Nanobody variants against a Monodelphis domestica galectin

Target galectin: SLQKLEIKDLNLQPGTKIEIEGVIPPAPRHFVINCAQDHDTIGFHFNPRFNRFRDKNIIVCNFKKDDGWGNEQKDTNFPFKPGTQTKVCIDFEKTAFHVTLPNGCEIQFPNHLNLDTINLLEVKADFELRSLAFK

Starting nanobody, numbered sequentially along the chain: EVQLVESGGGLVQAGESLRLSCAASGSIAGSMLVGWYRQPPGKQREGVAAILRGGIIFYAESVKGRFAISKANAKNTVYLQMNSLRPEDTAVYYCKVETDDDDYWGQGTQVTVSS

Binding was never measured, and every structure and effect described here is a computed prediction.

1. The first variant combines L52Y and R53V in CDR2 with D103E in CDR3. L52 packs against target L5 and I7, R53 grazes target K4, and D103 forms a salt bridge with target K8 while lying near the like-charged target D9. The combination is predicted to be strongly unfavorable for binding, and no reliable pose emerges. Tyrosine may be too bulky for the leucine's place, but the three effects cannot be separated.

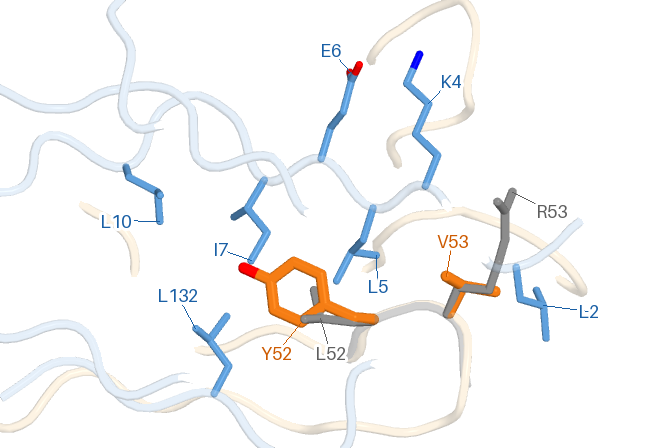
L52Y and R53V are overlaid on the earlier pose near target K4, L5 and I7, with old side chains gray, new ones orange and target residues blue. Here and below, any dashes link polar atoms that lie close in one sampled model; a bond that most other predictions lack is treated as absent in the text.

2. M32S and L33I in CDR1 are paired with F58M in CDR2. M32 rests on target L5 and E6, L33 brushes target I7, and F58 lies against target I7, L10, L132 and F134. This variant shows greatly reduced predicted binding and cannot be placed with confidence. Shortening M32 and removing the F58 ring could both cost hydrophobic contact.

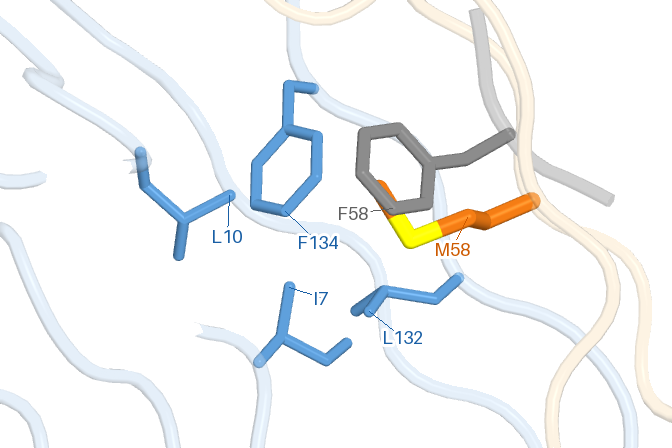
F58M is shown with target I7, L10, L132 and F134.

3. L52G removes the CDR2 side chain that contacts target L5 and I7. Once it is introduced, the modelled interaction weakens and the pose becomes uncertain. Glycine probably leaves a gap over these nonpolar residues and loosens the backbone. If tyrosine is also a poor fit, the position may need a medium-sized hydrophobe.

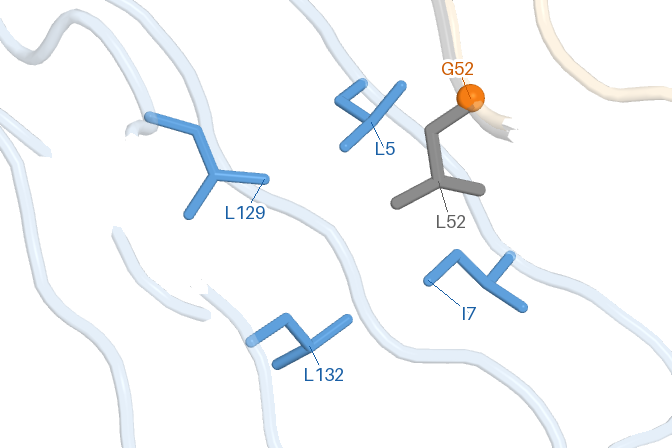
L52G is overlaid on the earlier pose beside target L5, I7, L129 and L132.

4. D100E lengthens a CDR3 residue that has no persistent contact with the target. With this mutation, the predicted association seems to deteriorate, leaving no dependable pose. The contacts do not explain why, though a change in loop shape is possible.

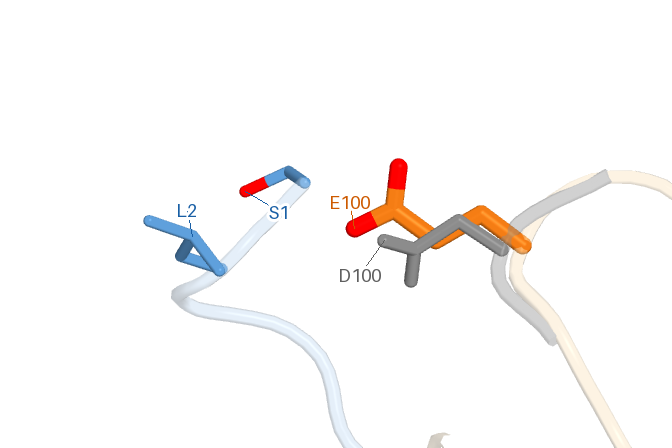
D100E is shown with target S1 and L2.

5. R53I puts a branched hydrophobe in place of the CDR2 arginine that skims target K4. It is computed to be unfavorable for binding, and the placement is unreliable. So light a contact hardly accounts for the loss; arginine may instead suit the loop or its exposure to solvent.

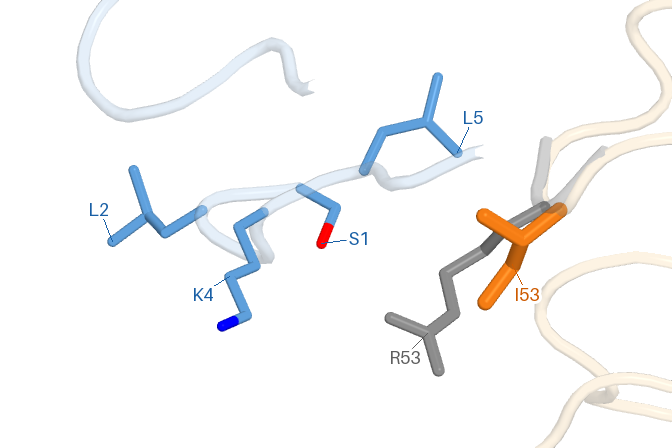
R53I is shown with target S1, L2, K4 and L5.

6. E98Q, D101E and D103S all fall in CDR3. E98 hydrogen-bonds to the backbone of target K8, D103 pairs with the K8 charge, and both sit near target D9. D101 makes no lasting contact. The variant shows improved predicted binding and becomes the working design. Q98 now hydrogen-bonds to the target E6 backbone and still packs against target K8, while binder K96 gains a bond to the K8 backbone. S103 only brushes that lysine, and E101 stays clear of the target. Removing two negative charges near target D9 may outweigh the lost salt bridge, although no mutation can be credited alone.

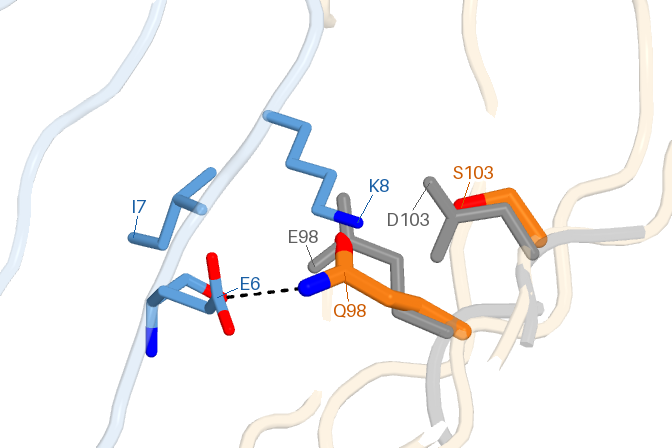
E98Q and D103S are shown with target E6, I7 and K8.

7. L33S, F58Y and K96F span the three CDRs. In the working design, L33 contacts target I7, and F58 covers target I7, L132 and F134. K96 bonds to the target K8 backbone and forms a salt bridge with target D9. Once these mutations are introduced, the predicted interaction weakens sharply, with no trustworthy pose. Any of them could be responsible, since two bring hydroxyls to a nonpolar surface and the third removes a charge pair.

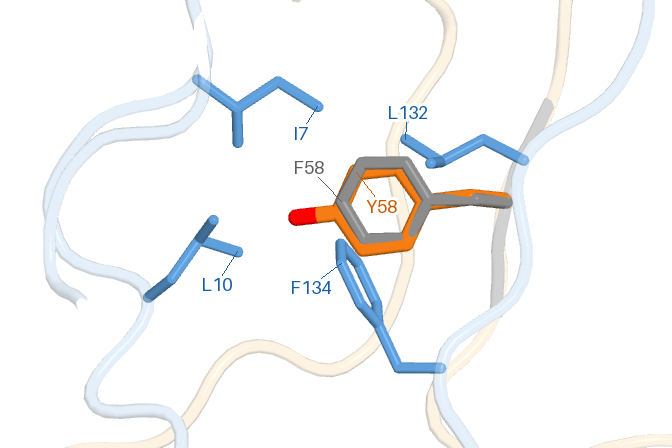
F58Y is overlaid on the earlier pose beside target I7, L10, L132 and F134.

8. R53G strips the side chain from a CDR2 residue whose only contact is now a glancing one with target Q3. With R53G, the modelled association seems to deteriorate severely, and the binder has no well-defined position. The contacts again offer little explanation. Since isoleucine also fares poorly, arginine may support CDR2 in a way neither replacement can.

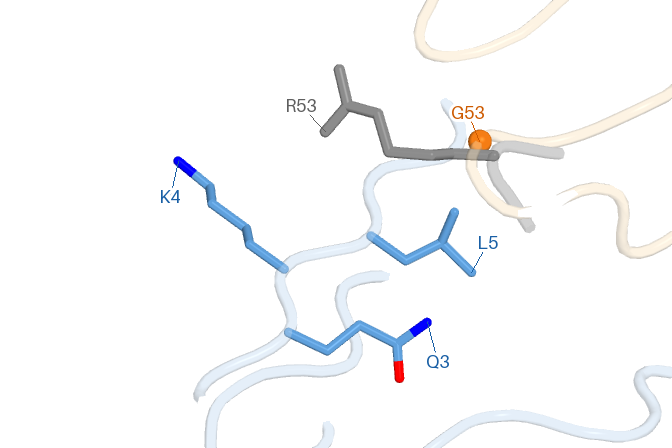
R53G is shown with target Q3, K4 and L5.

9. K96R keeps the positive charge at the CDR3 position that engages target D9 and the target K8 backbone. It is predicted to be highly unfavorable for binding and yields no credible pose. Charge alone is evidently insufficient: the larger, flat guanidinium group may not fit where lysine's compact amine does.

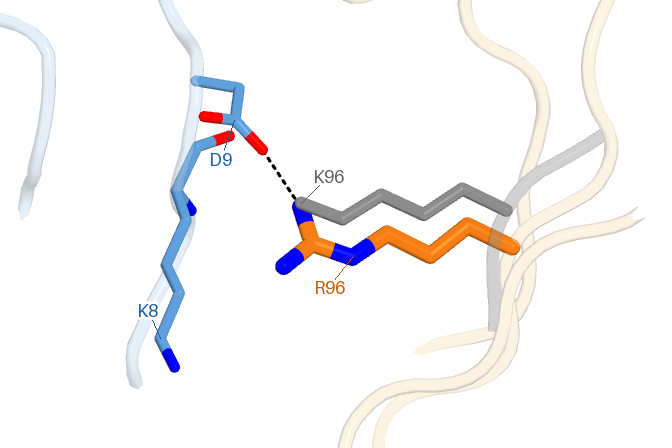
K96R is shown with target K8 and D9.

10. L33E places an acid in CDR1, where leucine leans on target I7. The variant shows much lower predicted binding, and its arrangement on the target is unresolved. A carboxylate beside this hydrophobic side chain would probably shed water without gaining a partner.

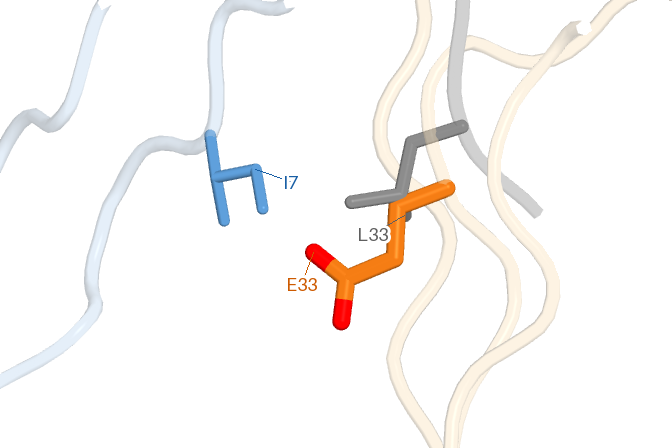
L33E is shown with target I7.

11. K96Q substitutes a neutral amide for the lysine that bridges to target D9 and bonds to the target K8 backbone. Once it is introduced, the computed interaction weakens greatly, and no convincing pose remains. Glutamine can donate hydrogen bonds but cannot form the salt bridge. Taken with the arginine result, this suggests that both charge and shape matter.

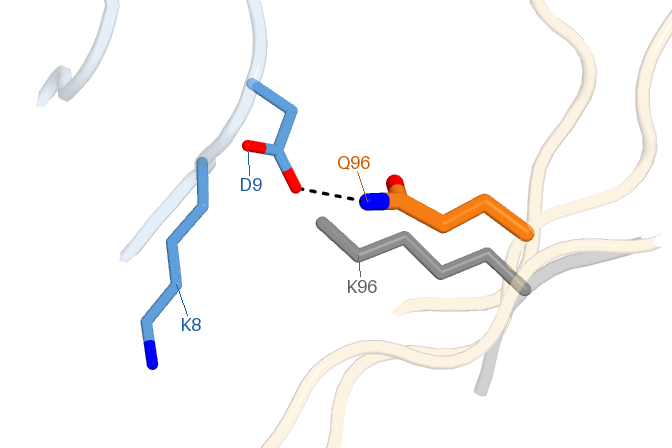
K96Q is shown with target K8 and D9.

12. S31M enlarges a CDR1 residue that makes no consistent contact with the target. With S31M, the predicted association seems to improve, and the mutation joins the working design. M31 has no stable contact either, so any benefit is presumably indirect, perhaps through the conformation of CDR1.

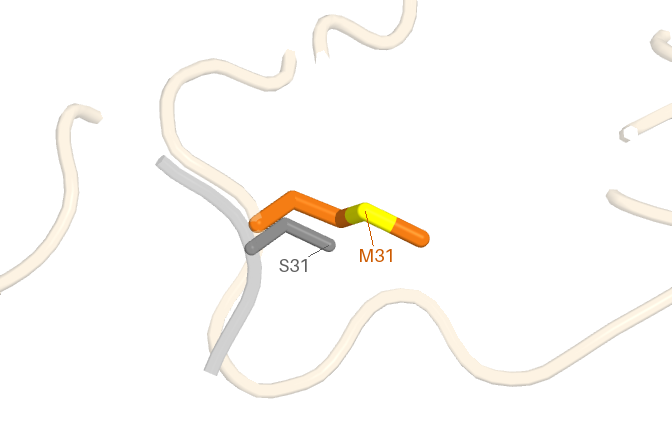
S31M is shown with no target residue near enough to be drawn.

13. F58M in CDR2 is combined with Q98R and S103T in CDR3. F58 sits against target I7 and F134, Q98 now bonds to the backbone of both target E6 and K8, and S103 lightly touches target K8 and D9. The set is predicted to be very unfavorable for binding, and the pose is indeterminate. Arginine could disturb the backbone bonds and repel target K8, while methionine lacks the broad face of a ring. Neither effect is isolated here.

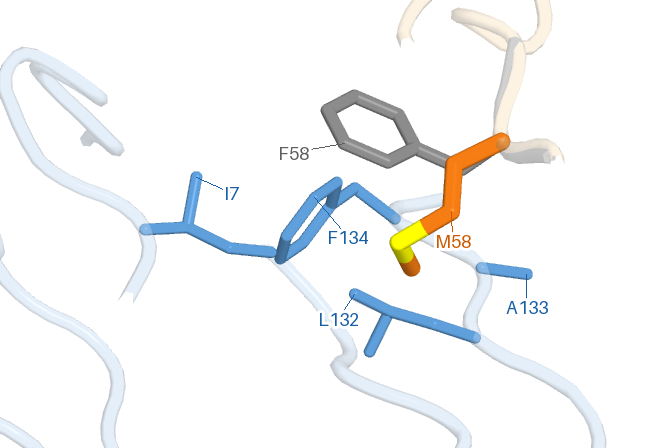
F58M is overlaid on the earlier pose beside target I7, L132, A133 and F134.

14. I56V trims one carbon from the CDR2 residue lying against target L129 and R130. The variant shows improved modelled binding and becomes the working design. V56 keeps both contacts and adds target S131, while framework residue E61 comes to rest against target K135. The smaller side chain may let the binder settle closer to this strand.

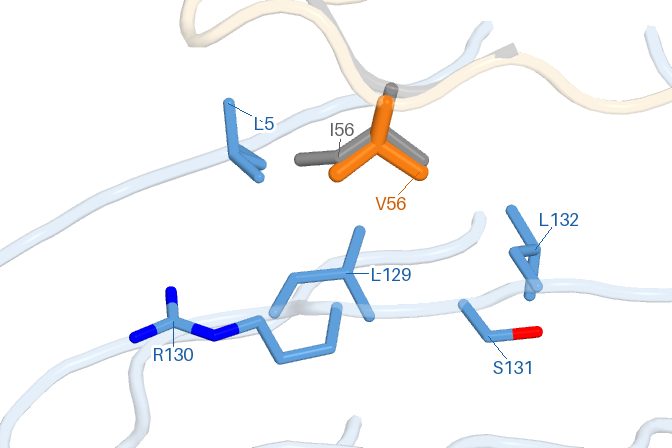
I56V is shown with target L5, L129, R130, S131 and L132.

15. K96L puts a nonpolar side chain in place of the CDR3 lysine that bonds to target D9 and the target K8 backbone. Once it is introduced, the predicted interaction weakens drastically, and the binder cannot be reliably positioned. Leucine can make neither bond, which fits the view that this site needs lysine's charge and geometry together.

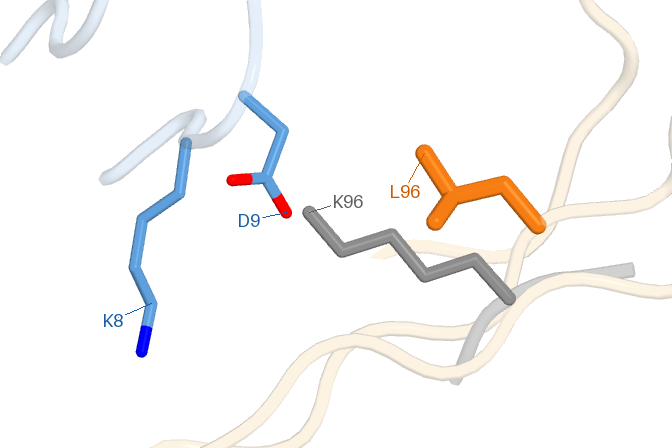
K96L is shown with target K8 and D9.

The best design overall carries S31M, I56V, E98Q, D101E and D103S. It has a confidently modelled interface and is predicted to bind far better than the starting nanobody.

Final sequence: EVQLVESGGGLVQAGESLRLSCAASGSIAGMMLVGWYRQPPGKQREGVAAILRGGVIFYAESVKGRFAISKANAKNTVYLQMNSLRPEDTAVYYCKVQTDEDSYWGQGTQVTVSS

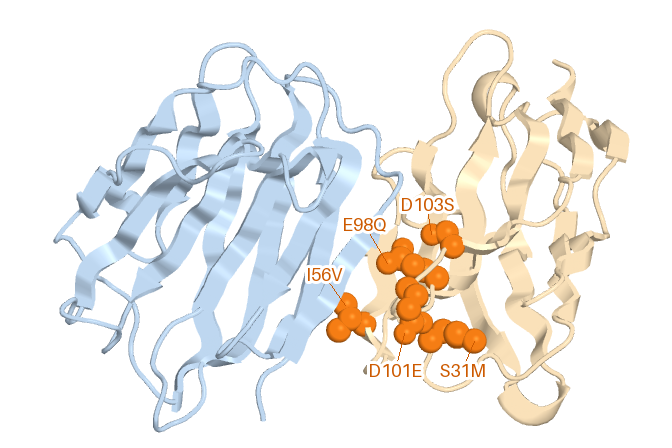
The final complex is shown with the target pale blue, the binder pale orange and the side chains that differ from the start as orange spheres.

The predictions favor a binder that covers two target strands, around L5 to K8 and L129 to K135, with nonpolar side chains. Binder L33, L52 and F58 converge on target I7, with F58 also reaching target L132 and F134, and M32 covers target L5. Glutamate at 33 and glycine at 52 are disfavored. Keeping M32 and F58 looks prudent, although they were only changed alongside other residues. At 56, valine is preferred to isoleucine.

The polar part of the site centers on the target E6 and K8 backbone and on target D9. The predictions favor lysine at binder position 96 over arginine, glutamine or leucine. They also favor neutral Q98 and S103, introduced together with E101, over acids near target D9. From the framework, Y37 bonds to the target K8 backbone, Y37 and W105 flank target D9, Q44 bonds to target N11, and E61 meets target K135. Sparse contact does not make a position safe to change: the predictions favor keeping binder R53 and D100 and using methionine at 31, for reasons the contacts do not reveal.